# Redesigning a Three-Helix Minibinder Against a Beta Flower Protein

Our target was a 4-fold beta flower domain-containing protein from Hyphomicrobiales.

Target sequence: MDFHDQNGRATHYIDQGGVLYTWAGMAVGVLYGSDLYDNQGNQIGIVESGWIRDLSGDAVAFARGASGGPLPPVTKVQPVKGVPEVPPVPAVPAIPQVRAVPSLRWSGYSLDDILHVR

Starting binder sequence: SAEERARQREFYAVAFSIFAFGGDLARNPNLTGREAEREVRAFADEKIAKAERRGILSPSDLEQIREHADKFAEKLRAQ

Modelled complex:
Amino acid sequence: MDFHDQNGRATHYIDQGGVLYTWAGMAVGVLYGSDLYDNQGNQIGIVESGWIRDLSGDAVAFARGASGGPLPPVTKVQPVKGVPEVPPVPAVPAIPQVRAVPSLRWSGYSLDDILHVR
Amino acid sequence: SAEERARQREFYAVAFSIFAFGGDLARNPNLTGREAEREVRAFADEKIAKAERRGILSPSDLEQIREHADKFAEKLRAQ
Repeated sequence: MDFHDQNGRATHYIDQGGVLYTWAGMAVGVLYGSDLYDNQGNQIGIVESGWIRDLSGDAVAFARGASGGPLPPVTKVQPVKGVPEVPPVPAVPAIPQVRAVPSLRWSGYSLDDILHVR
Repeated sequence: SAEERARQREFYAVAFSIFAFGGDLARNPNLTGREAEREVRAFADEKIAKAERRGILSPSDLEQIREHADKFAEKLRAQ
């Protein structure tokens, strides 16, 4: 599933195995059910209805066809994906928080921002 | 190699299923931490036994998955 930022640029994707990659192919996170984690086992967000949301429920990124969020921009032409790296051994995840109510707002943080929060 | 990638995909598939299952249990208001721990350990036992029979993962890989599952189950109990 390919994810686009607030400007409609493709920036990340989640493969069928649940690994979150940058478009360049860096393995930067994992998806367990709907709970999105960084590589250190910290929950950074949730994935639901075509949206990646931060822990407050605000929209961070969208897939084509996403519903129940802010009005998504027209998606830009997708560049060729880089060769995906071998993902690291998964860290033991933190217990996921109770899910925030999904909002109709864009987050003040990008996906890169929340992947860097520890 | 293709074989190494297949082994890594199997490792992630097994580990991710256990963590996804446990995460759902953590949010279940009808379960105590002790009950969630028990259910995750039982689920992990079954998944690891199935993975062992598939023969893709090494004994070291299975032991690592067991260790991670045990640590996660302890976190569930402590909640």

Every structure and every change in binding described here was predicted by a computer model; none of it was observed in an experiment.

## Helix 1 and the target's strands

Step 1 was R27F. With R27F, binding weakened greatly in the prediction. The binder's R27 sits on helix 1, where it formed a salt bridge with the target's D35, although it also lay close to a like charge, the target's R99. The replacement, F27, could not be placed with confidence, so we can't say what it touched. A likely reason for the loss is that phenylalanine has no positive charge to offer D35. The mutation was dropped, and the starting design remained the best design so far.

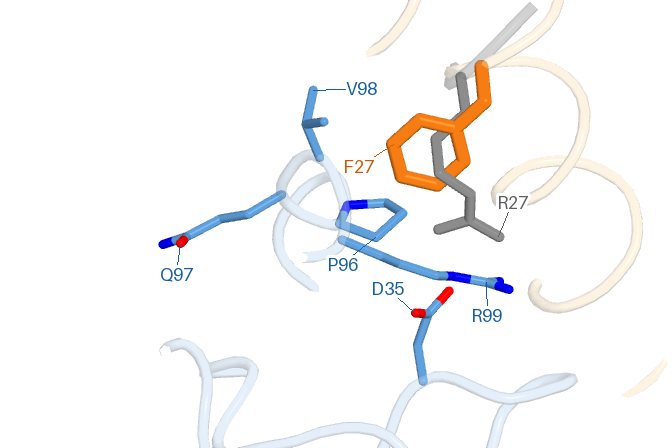
Close-up of R27F, with the old side chain in gray, the new one in orange and target residues including D35 and R99 in blue. Only one of the repeated predictions is pictured each time, with dashes for its possible hydrogen bonds; the text follows the consensus of the predictions, so the two can differ.

Step 2 stayed on helix 1 with F16R, and the predicted affinity of the binder for the target rose by a large margin. In the starting design, F16 lay against the target's G17, V19, V30, Y32 and P90, a mostly nonpolar set of neighbors. R16 gave up V19 and P90 but still packed against G17, V30 and Y32, and added G18. Its side chain also hydrogen-bonded to the backbone of G17 and L31. Nearby, the binder's Q8 picked up V86 and Y12 picked up V30, while Y12 lost a hydrogen bond to the backbone of P87 and K75 lost its contact with V92. The gain probably owed something to arginine's ability to hydrogen-bond to the target's backbone, which phenylalanine's side chain cannot do. F16R was carried forward.

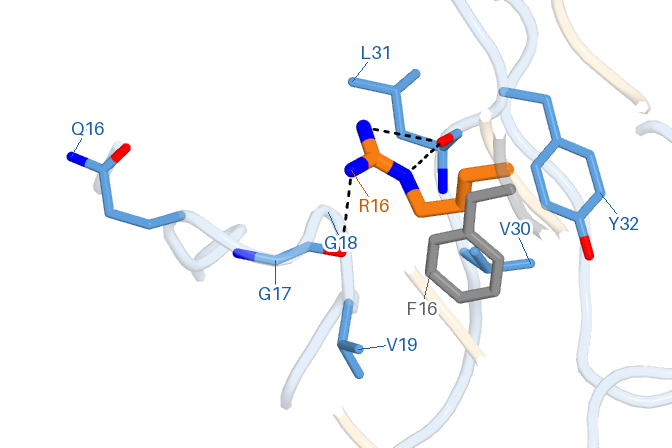
Close-up of F16R, with the target's G17, G18, V30, L31 and Y32 among the residues drawn.

Step 3 was R9T, also on helix 1. Carrying R9T, the binder was impaired in predicted binding in relation to the best design so far. Neither the arginine nor the threonine made any steady contact with the target, so the contacts don't explain this one. It is a useful reminder that a residue can matter to a prediction without visibly touching the partner. R9 was kept.

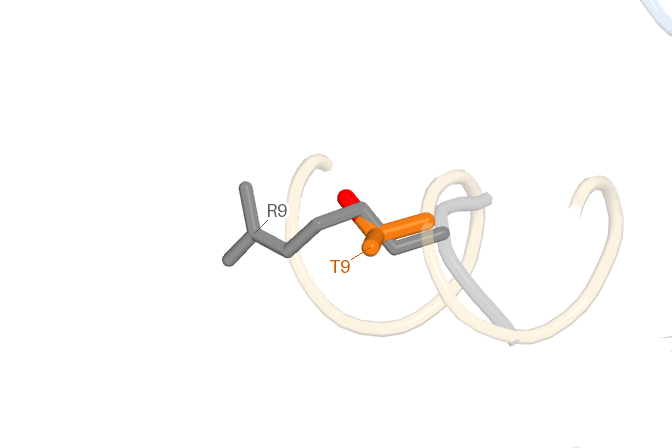
Close-up of R9T, where no target residue is close enough to be drawn.

Step 4 returned to position 16 with R16M. With R16M, predicted binding weakened greatly. Methionine is long and flexible, and M16 still packed against the target's G17, G18 and Y32. What went missing was the contact with V30 and both of the arginine's hydrogen bonds, to the backbone of G17 and L31. Elsewhere, the binder's K75 regained V92. Methionine's nonpolar side chain could fill some of the same space but could not replace those hydrogen bonds, which may be why it fared so poorly. R16 stayed.

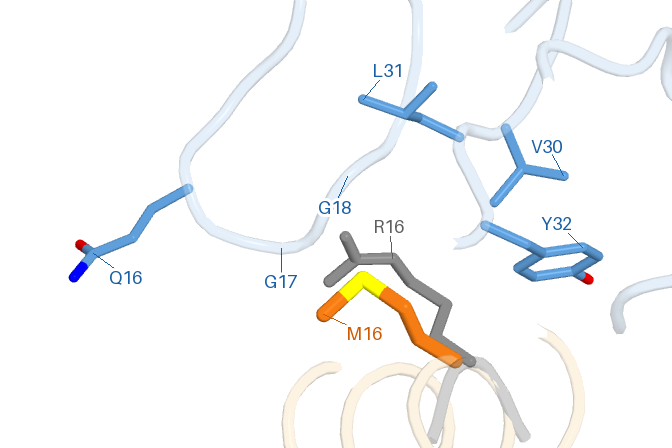
Close-up of R16M, with the target's G17, G18, V30, L31 and Y32 among the residues drawn.

## Both helices along the proline-rich loop

Step 5 made three changes together: V40F+K71I+K75R. With V40F+K71I+K75R, the predicted affinity for the target rose. Position 40 is on helix 2 and had no steady contact with the target before or after. Position 71, on helix 3, packed against the target's V92 as lysine and did the same as isoleucine. Position 75, also on helix 3, kept its packing against I95, and as arginine its side chain gained a hydrogen bond to the backbone of P93. There were losses too: the binder's A20 no longer packed against Y32, and H68 lost its hydrogen bond to the backbone of P90. An isoleucine against a valine is a sensible nonpolar pairing, but the three mutations arrived together, so none can claim the credit. All three were carried forward.

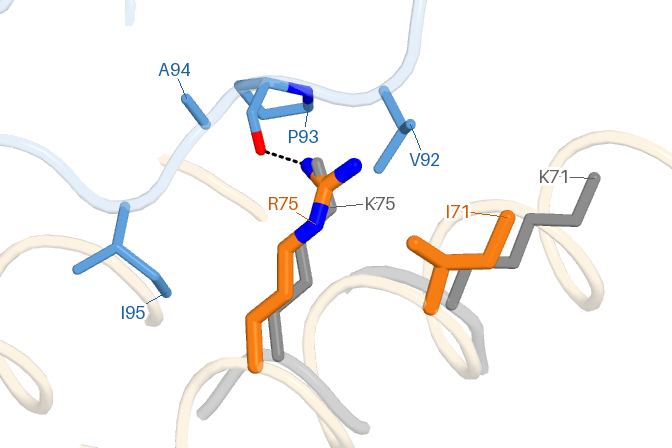
Close-up of K71I and K75R, with the target's V92, P93, A94 and I95 drawn.

Step 6 was another triple, Y12F+L76H+Q79E. Carrying it, the binder was, in relation to the best design so far, badly impaired in predicted binding. On helix 1, Y12 had packed against the target's V19, V30, P87 and P90, with its side chain hydrogen-bonded to the backbone of P88. F12 kept all of the packing and lost the hydrogen bond. On helix 3, position 76 packed against I95 both as leucine and as histidine. In the loop at the binder's end, position 79 only grazed I95 in either form.

Further along, E4 and R5 lost their contacts with V86, and R5 also lost a hydrogen bond to the backbone of P84. In exchange, Q8 reached P87, A20 reached Y32, and R16 hydrogen-bonded to the backbone of Q16. One possible reason for the drop is that histidine is more polar than leucine and so a poorer partner for I95, but this step could not separate the three changes. None was kept.

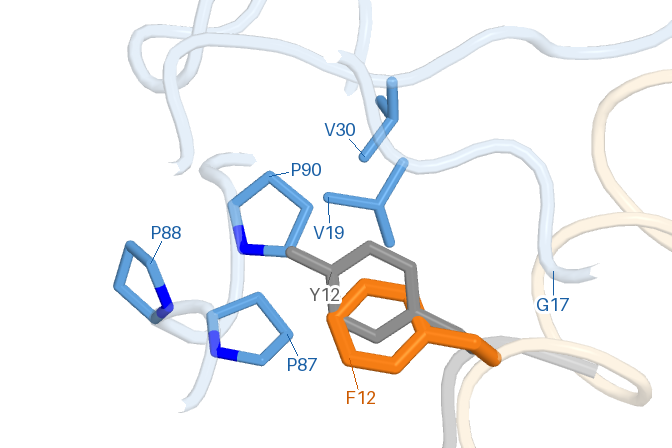
Close-up of Y12F, from the triple mutation, with the target's V19, V30, P87, P88 and P90 among the residues drawn.

Step 7 combined A26V+R27Y+I71T. With A26V+R27Y+I71T, binding was predicted to weaken greatly. On helix 1, position 26 had packed against the target's P96, and the larger valine added I95. Next to it, Y27 replaced the salt bridge to D35 with a busy set of contacts: hydrogen bonds to D35, R99 and the backbone of Q97, and packing against D35, P96 and R99. On helix 3, T71 still packed against V92. Away from these sites, R16 lost V30 and gained a hydrogen bond to the backbone of Q16.

Counted by eye, this looked like a richer interface, and the prediction still went sharply down. Tyrosine, like phenylalanine, lacks the positive charge that arginine presents to D35, and that may have mattered more than the added contacts. The other two mutations could have contributed as well. All three were set aside.

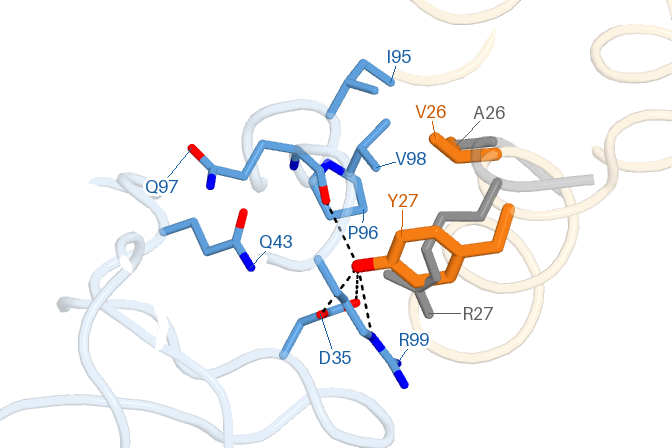
Close-up of A26V and R27Y, with the target's D35, I95, P96, Q97 and R99 among the residues drawn.

## Helix 3 over P93 and I95

Step 8 was a single change on helix 3, F72L. With F72L, the predicted affinity of the binder for the target fell steeply. F72 had packed firmly against the target's P93 and I95. L72 made only light contact with those two and with V92. Several neighbors gained something: A26 packed against I95, H68 hydrogen-bonded to the backbone of P90, and R75 did the same with the backbone of V92. At the other end, E4 and R5 lost V86, and R5 lost its hydrogen bond to the backbone of P84. The simplest inference is that leucine, smaller and without an aromatic ring, covered P93 and I95 less well. F72 was kept.

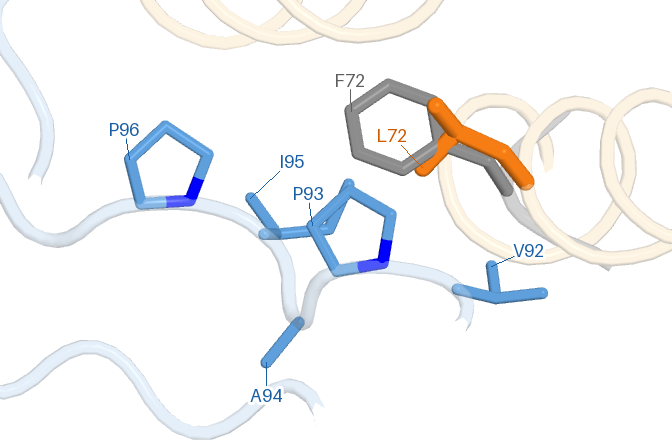
Close-up of F72L, with the target's V92, P93 and I95 among the residues drawn.

Step 9 tried a different aliphatic side chain at the same place, F72I. Carrying F72I, the binder was, in relation to the best design so far, much impaired in predicted binding. The model gave isoleucine no position it was sure of, so there are no new contacts to compare with the phenylalanine's hold on P93 and I95. As with leucine, the loss of a large aromatic surface is a reasonable suspect. F72 stayed again.

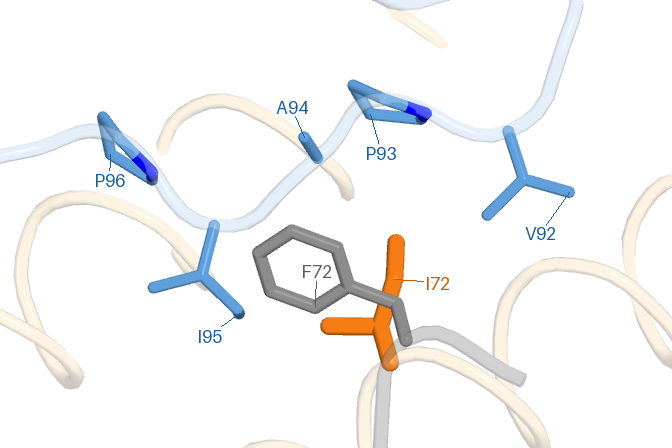
Close-up of F72I, with the target's P93 and I95 among the residues drawn.

Step 10 was Q8Y+F72L+R75D. With Q8Y+F72L+R75D, predicted binding weakened greatly. On helix 1, Q8 had packed against the target's V86, with its side chain hydrogen-bonded to the backbone of P87; Y8 kept only the V86 contact. On helix 3, L72 packed against I95 but no longer against P93. D75 also kept I95, but lost the arginine's hydrogen bond to the backbone of P93. Among the neighbors, A26 gained I95 and H68 gained a hydrogen bond to the backbone of P90, while R5 lost V86 and H68 lost A91. F72L had already done great predicted harm on its own, so it may account for much of this result. What Q8Y and R75D added can't be read from this step. None was kept.

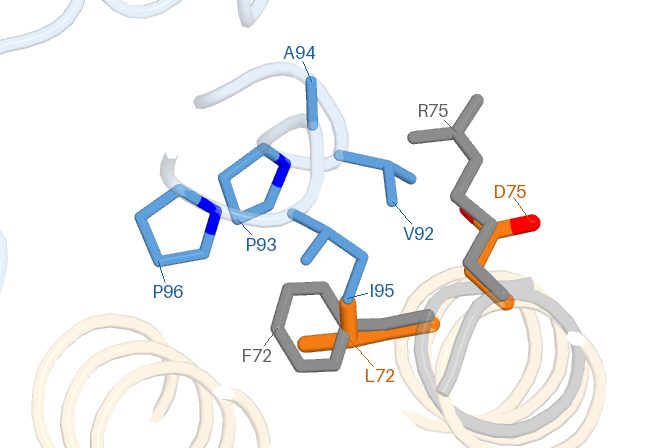
Close-up of F72L and R75D, with the target's V92, P93 and I95 among the residues drawn.

## From Y32 and G33 to P90

Step 11 was A20T on helix 1. With A20T, the predicted affinity for the target stayed about where it was. A20 had only brushed the target's Y32 and G33. T20 packed against G33, and its side chain hydrogen-bonded to that residue's backbone. Elsewhere, R16 gained a hydrogen bond to the backbone of Q16 but lost V30, and E4 lost V86. Those losses may have offset the new local contacts. With no clear gain, the mutation was not carried forward.

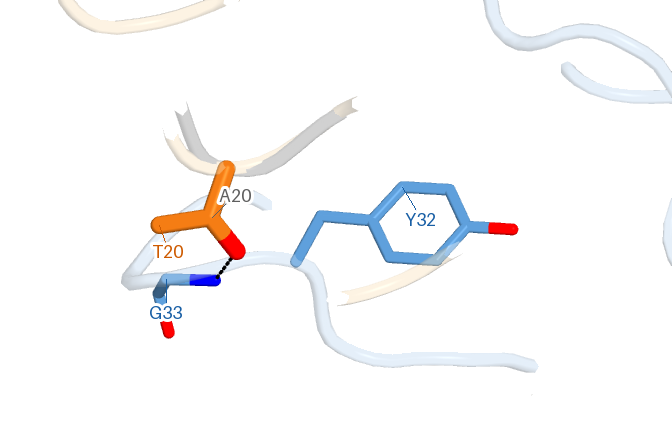
Close-up of A20T, with the target's Y32 and G33 drawn.

Step 12 was R75Q on helix 3. Carrying R75Q, the binder was, in relation to the best design so far, essentially unchanged in predicted binding. The glutamine still packed against the target's I95 but gave up the hydrogen bond to the backbone of P93. That suggests this hydrogen bond contributed little in the prediction. The arginine was retained.

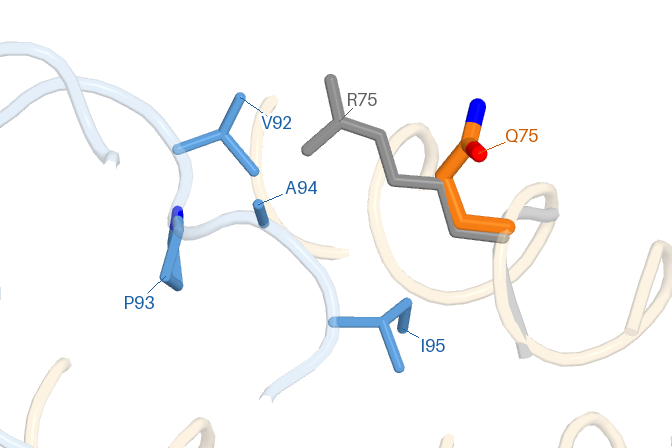
Close-up of R75Q, with the target's V92, P93, A94 and I95 drawn.

Step 13 was A15L on helix 1. With A15L, binding was predicted to improve. A15 had done little more than graze the target's Y32, whereas L15 packed against P90. Other contacts shifted as well: Q64 packed against V89, H68 hydrogen-bonded to the backbone of P90, and R75 to the backbone of V92. At the start of helix 1, E4 and R5 lost V86, and R5 lost its hydrogen bond to the backbone of P84. A plausible reason for the gain is that leucine offered the proline a larger nonpolar surface than alanine could. A15L was carried forward.

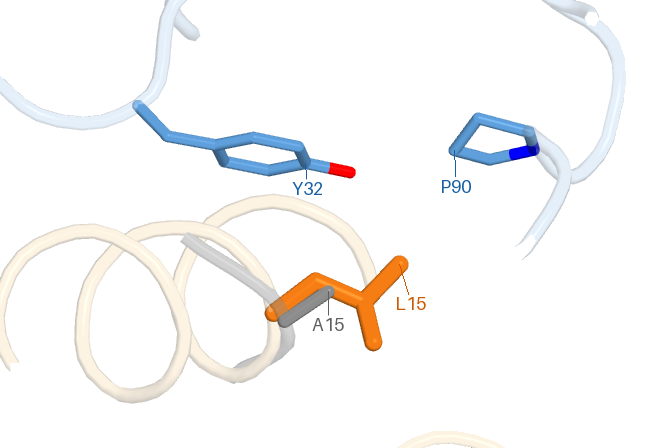
Close-up of A15L, with the target's Y32 and P90 drawn.

## Positions 16 and 12 against the strands

Step 14 was R16F, which put back the residue the starting design had at this position. With R16F, the predicted affinity of the binder for the target fell. F16 packed against the target's G17, G18, V30 and Y32, as the arginine had, and added V19. It lost the arginine's hydrogen bond to the backbone of L31. Y12 also shifted, giving up V19 and V30 for a hydrogen bond to the backbone of P87, while F72 gained V92. More nonpolar packing at position 16 evidently did not make up for what was lost, and the missing hydrogen bond is a likely part of that. R16 was kept.

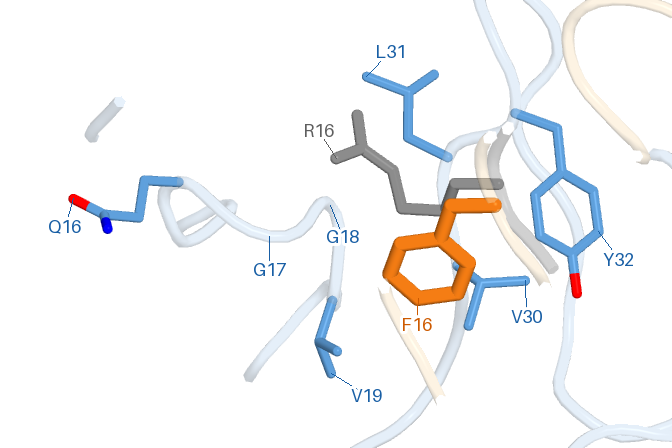
Close-up of R16F, with the target's G17, G18, V19, V30, L31 and Y32 among the residues drawn.

Step 15 was Y12F, this time alone. Carrying Y12F, the binder was about unchanged in predicted binding in relation to the best design so far. The phenylalanine kept the packing against the target's V19, V30, P87 and P90, and lost only the tyrosine's hydrogen bond to the backbone of P88. R16 exchanged its hydrogen bond to the backbone of L31 for one to Q16. The aromatic ring, which both residues share, seems to be what counts here. This also casts light on step 6: the harm there probably came from L76H, Q79E or the combination, rather than from Y12F by itself. Y12 was kept.

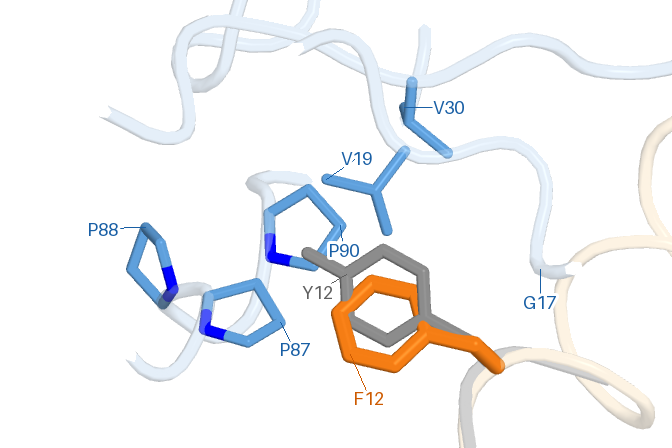
Close-up of Y12F, with the target's V19, V30, P87, P88 and P90 among the residues drawn.

Step 16 was R16P. With R16P, predicted binding weakened. Proline held on to the target's Y32 but lost G17, G18, V30 and the hydrogen bond to the backbone of L31, and Y12 lost V30 too. Proline's short, nonpolar side chain could not reach or hydrogen-bond as arginine's did, which probably explains at least part of the drop. R16 stayed in place.

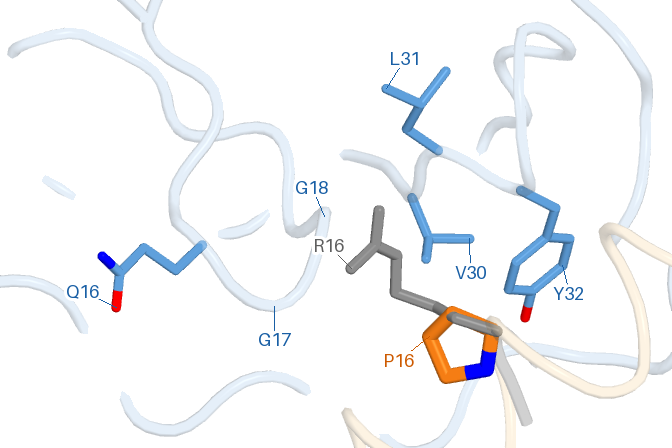
Close-up of R16P, with the target's G17, G18, V30, L31 and Y32 among the residues drawn.

## The whole complex

The best design overall was therefore the one reached at step 13. It carries A15L+F16R+V40F+K71I+K75R, and its predicted binding is far better than that of the starting design.

Final binder sequence: SAEERARQREFYAVLRSIFAFGGDLARNPNLTGREAEREFRAFADEKIAKAERRGILSPSDLEQIREHADIFAERLRAQ

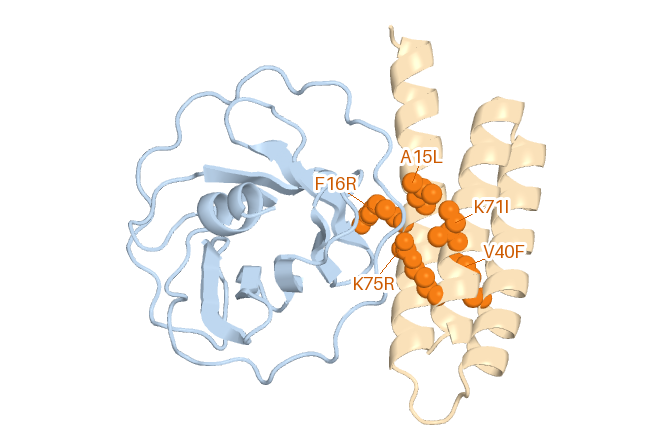
The whole final complex, with the target in pale blue, the binder in pale orange and the side chains that differ from the start shown as orange spheres.

## What this target wants from a binder

The predictions favor a binder that lays helix 1 across the target's strands and helix 3 along its proline-rich loop, with a particular kind of side chain at each key position.

At position 16, facing G17, G18, V30, L31 and Y32, they favor arginine, which can pack and hydrogen-bond to the backbone at once. Phenylalanine, methionine and proline all did worse there. At position 27, opposite D35, they favor keeping the positive charge. Phenylalanine alone was much worse, and tyrosine was too, though it was tested only alongside other mutations.

At position 72, over P93 and I95, they favor phenylalanine; neither leucine nor isoleucine was an adequate stand-in. Position 12, against V19, V30, P87 and P90, wants an aromatic ring, and tyrosine and phenylalanine served about equally. Position 15, near P90, gained from leucine in place of alanine.

Other positions were more forgiving or less clear. Threonine did as well as alanine at position 20, and glutamine as well as arginine at position 75. The separate effects of V40F, K71I, L76H and Q79E remain unknown, and the cost of R9T has no explanation in the contacts.

What the predictions advise against is removing the charge that faces D35, trading the arginine at position 16 for a nonpolar residue, or trimming the aromatic ring that covers P93 and I95. They also advise against judging a mutation by how many contacts it adds, since step 7 gained several and still fell far behind.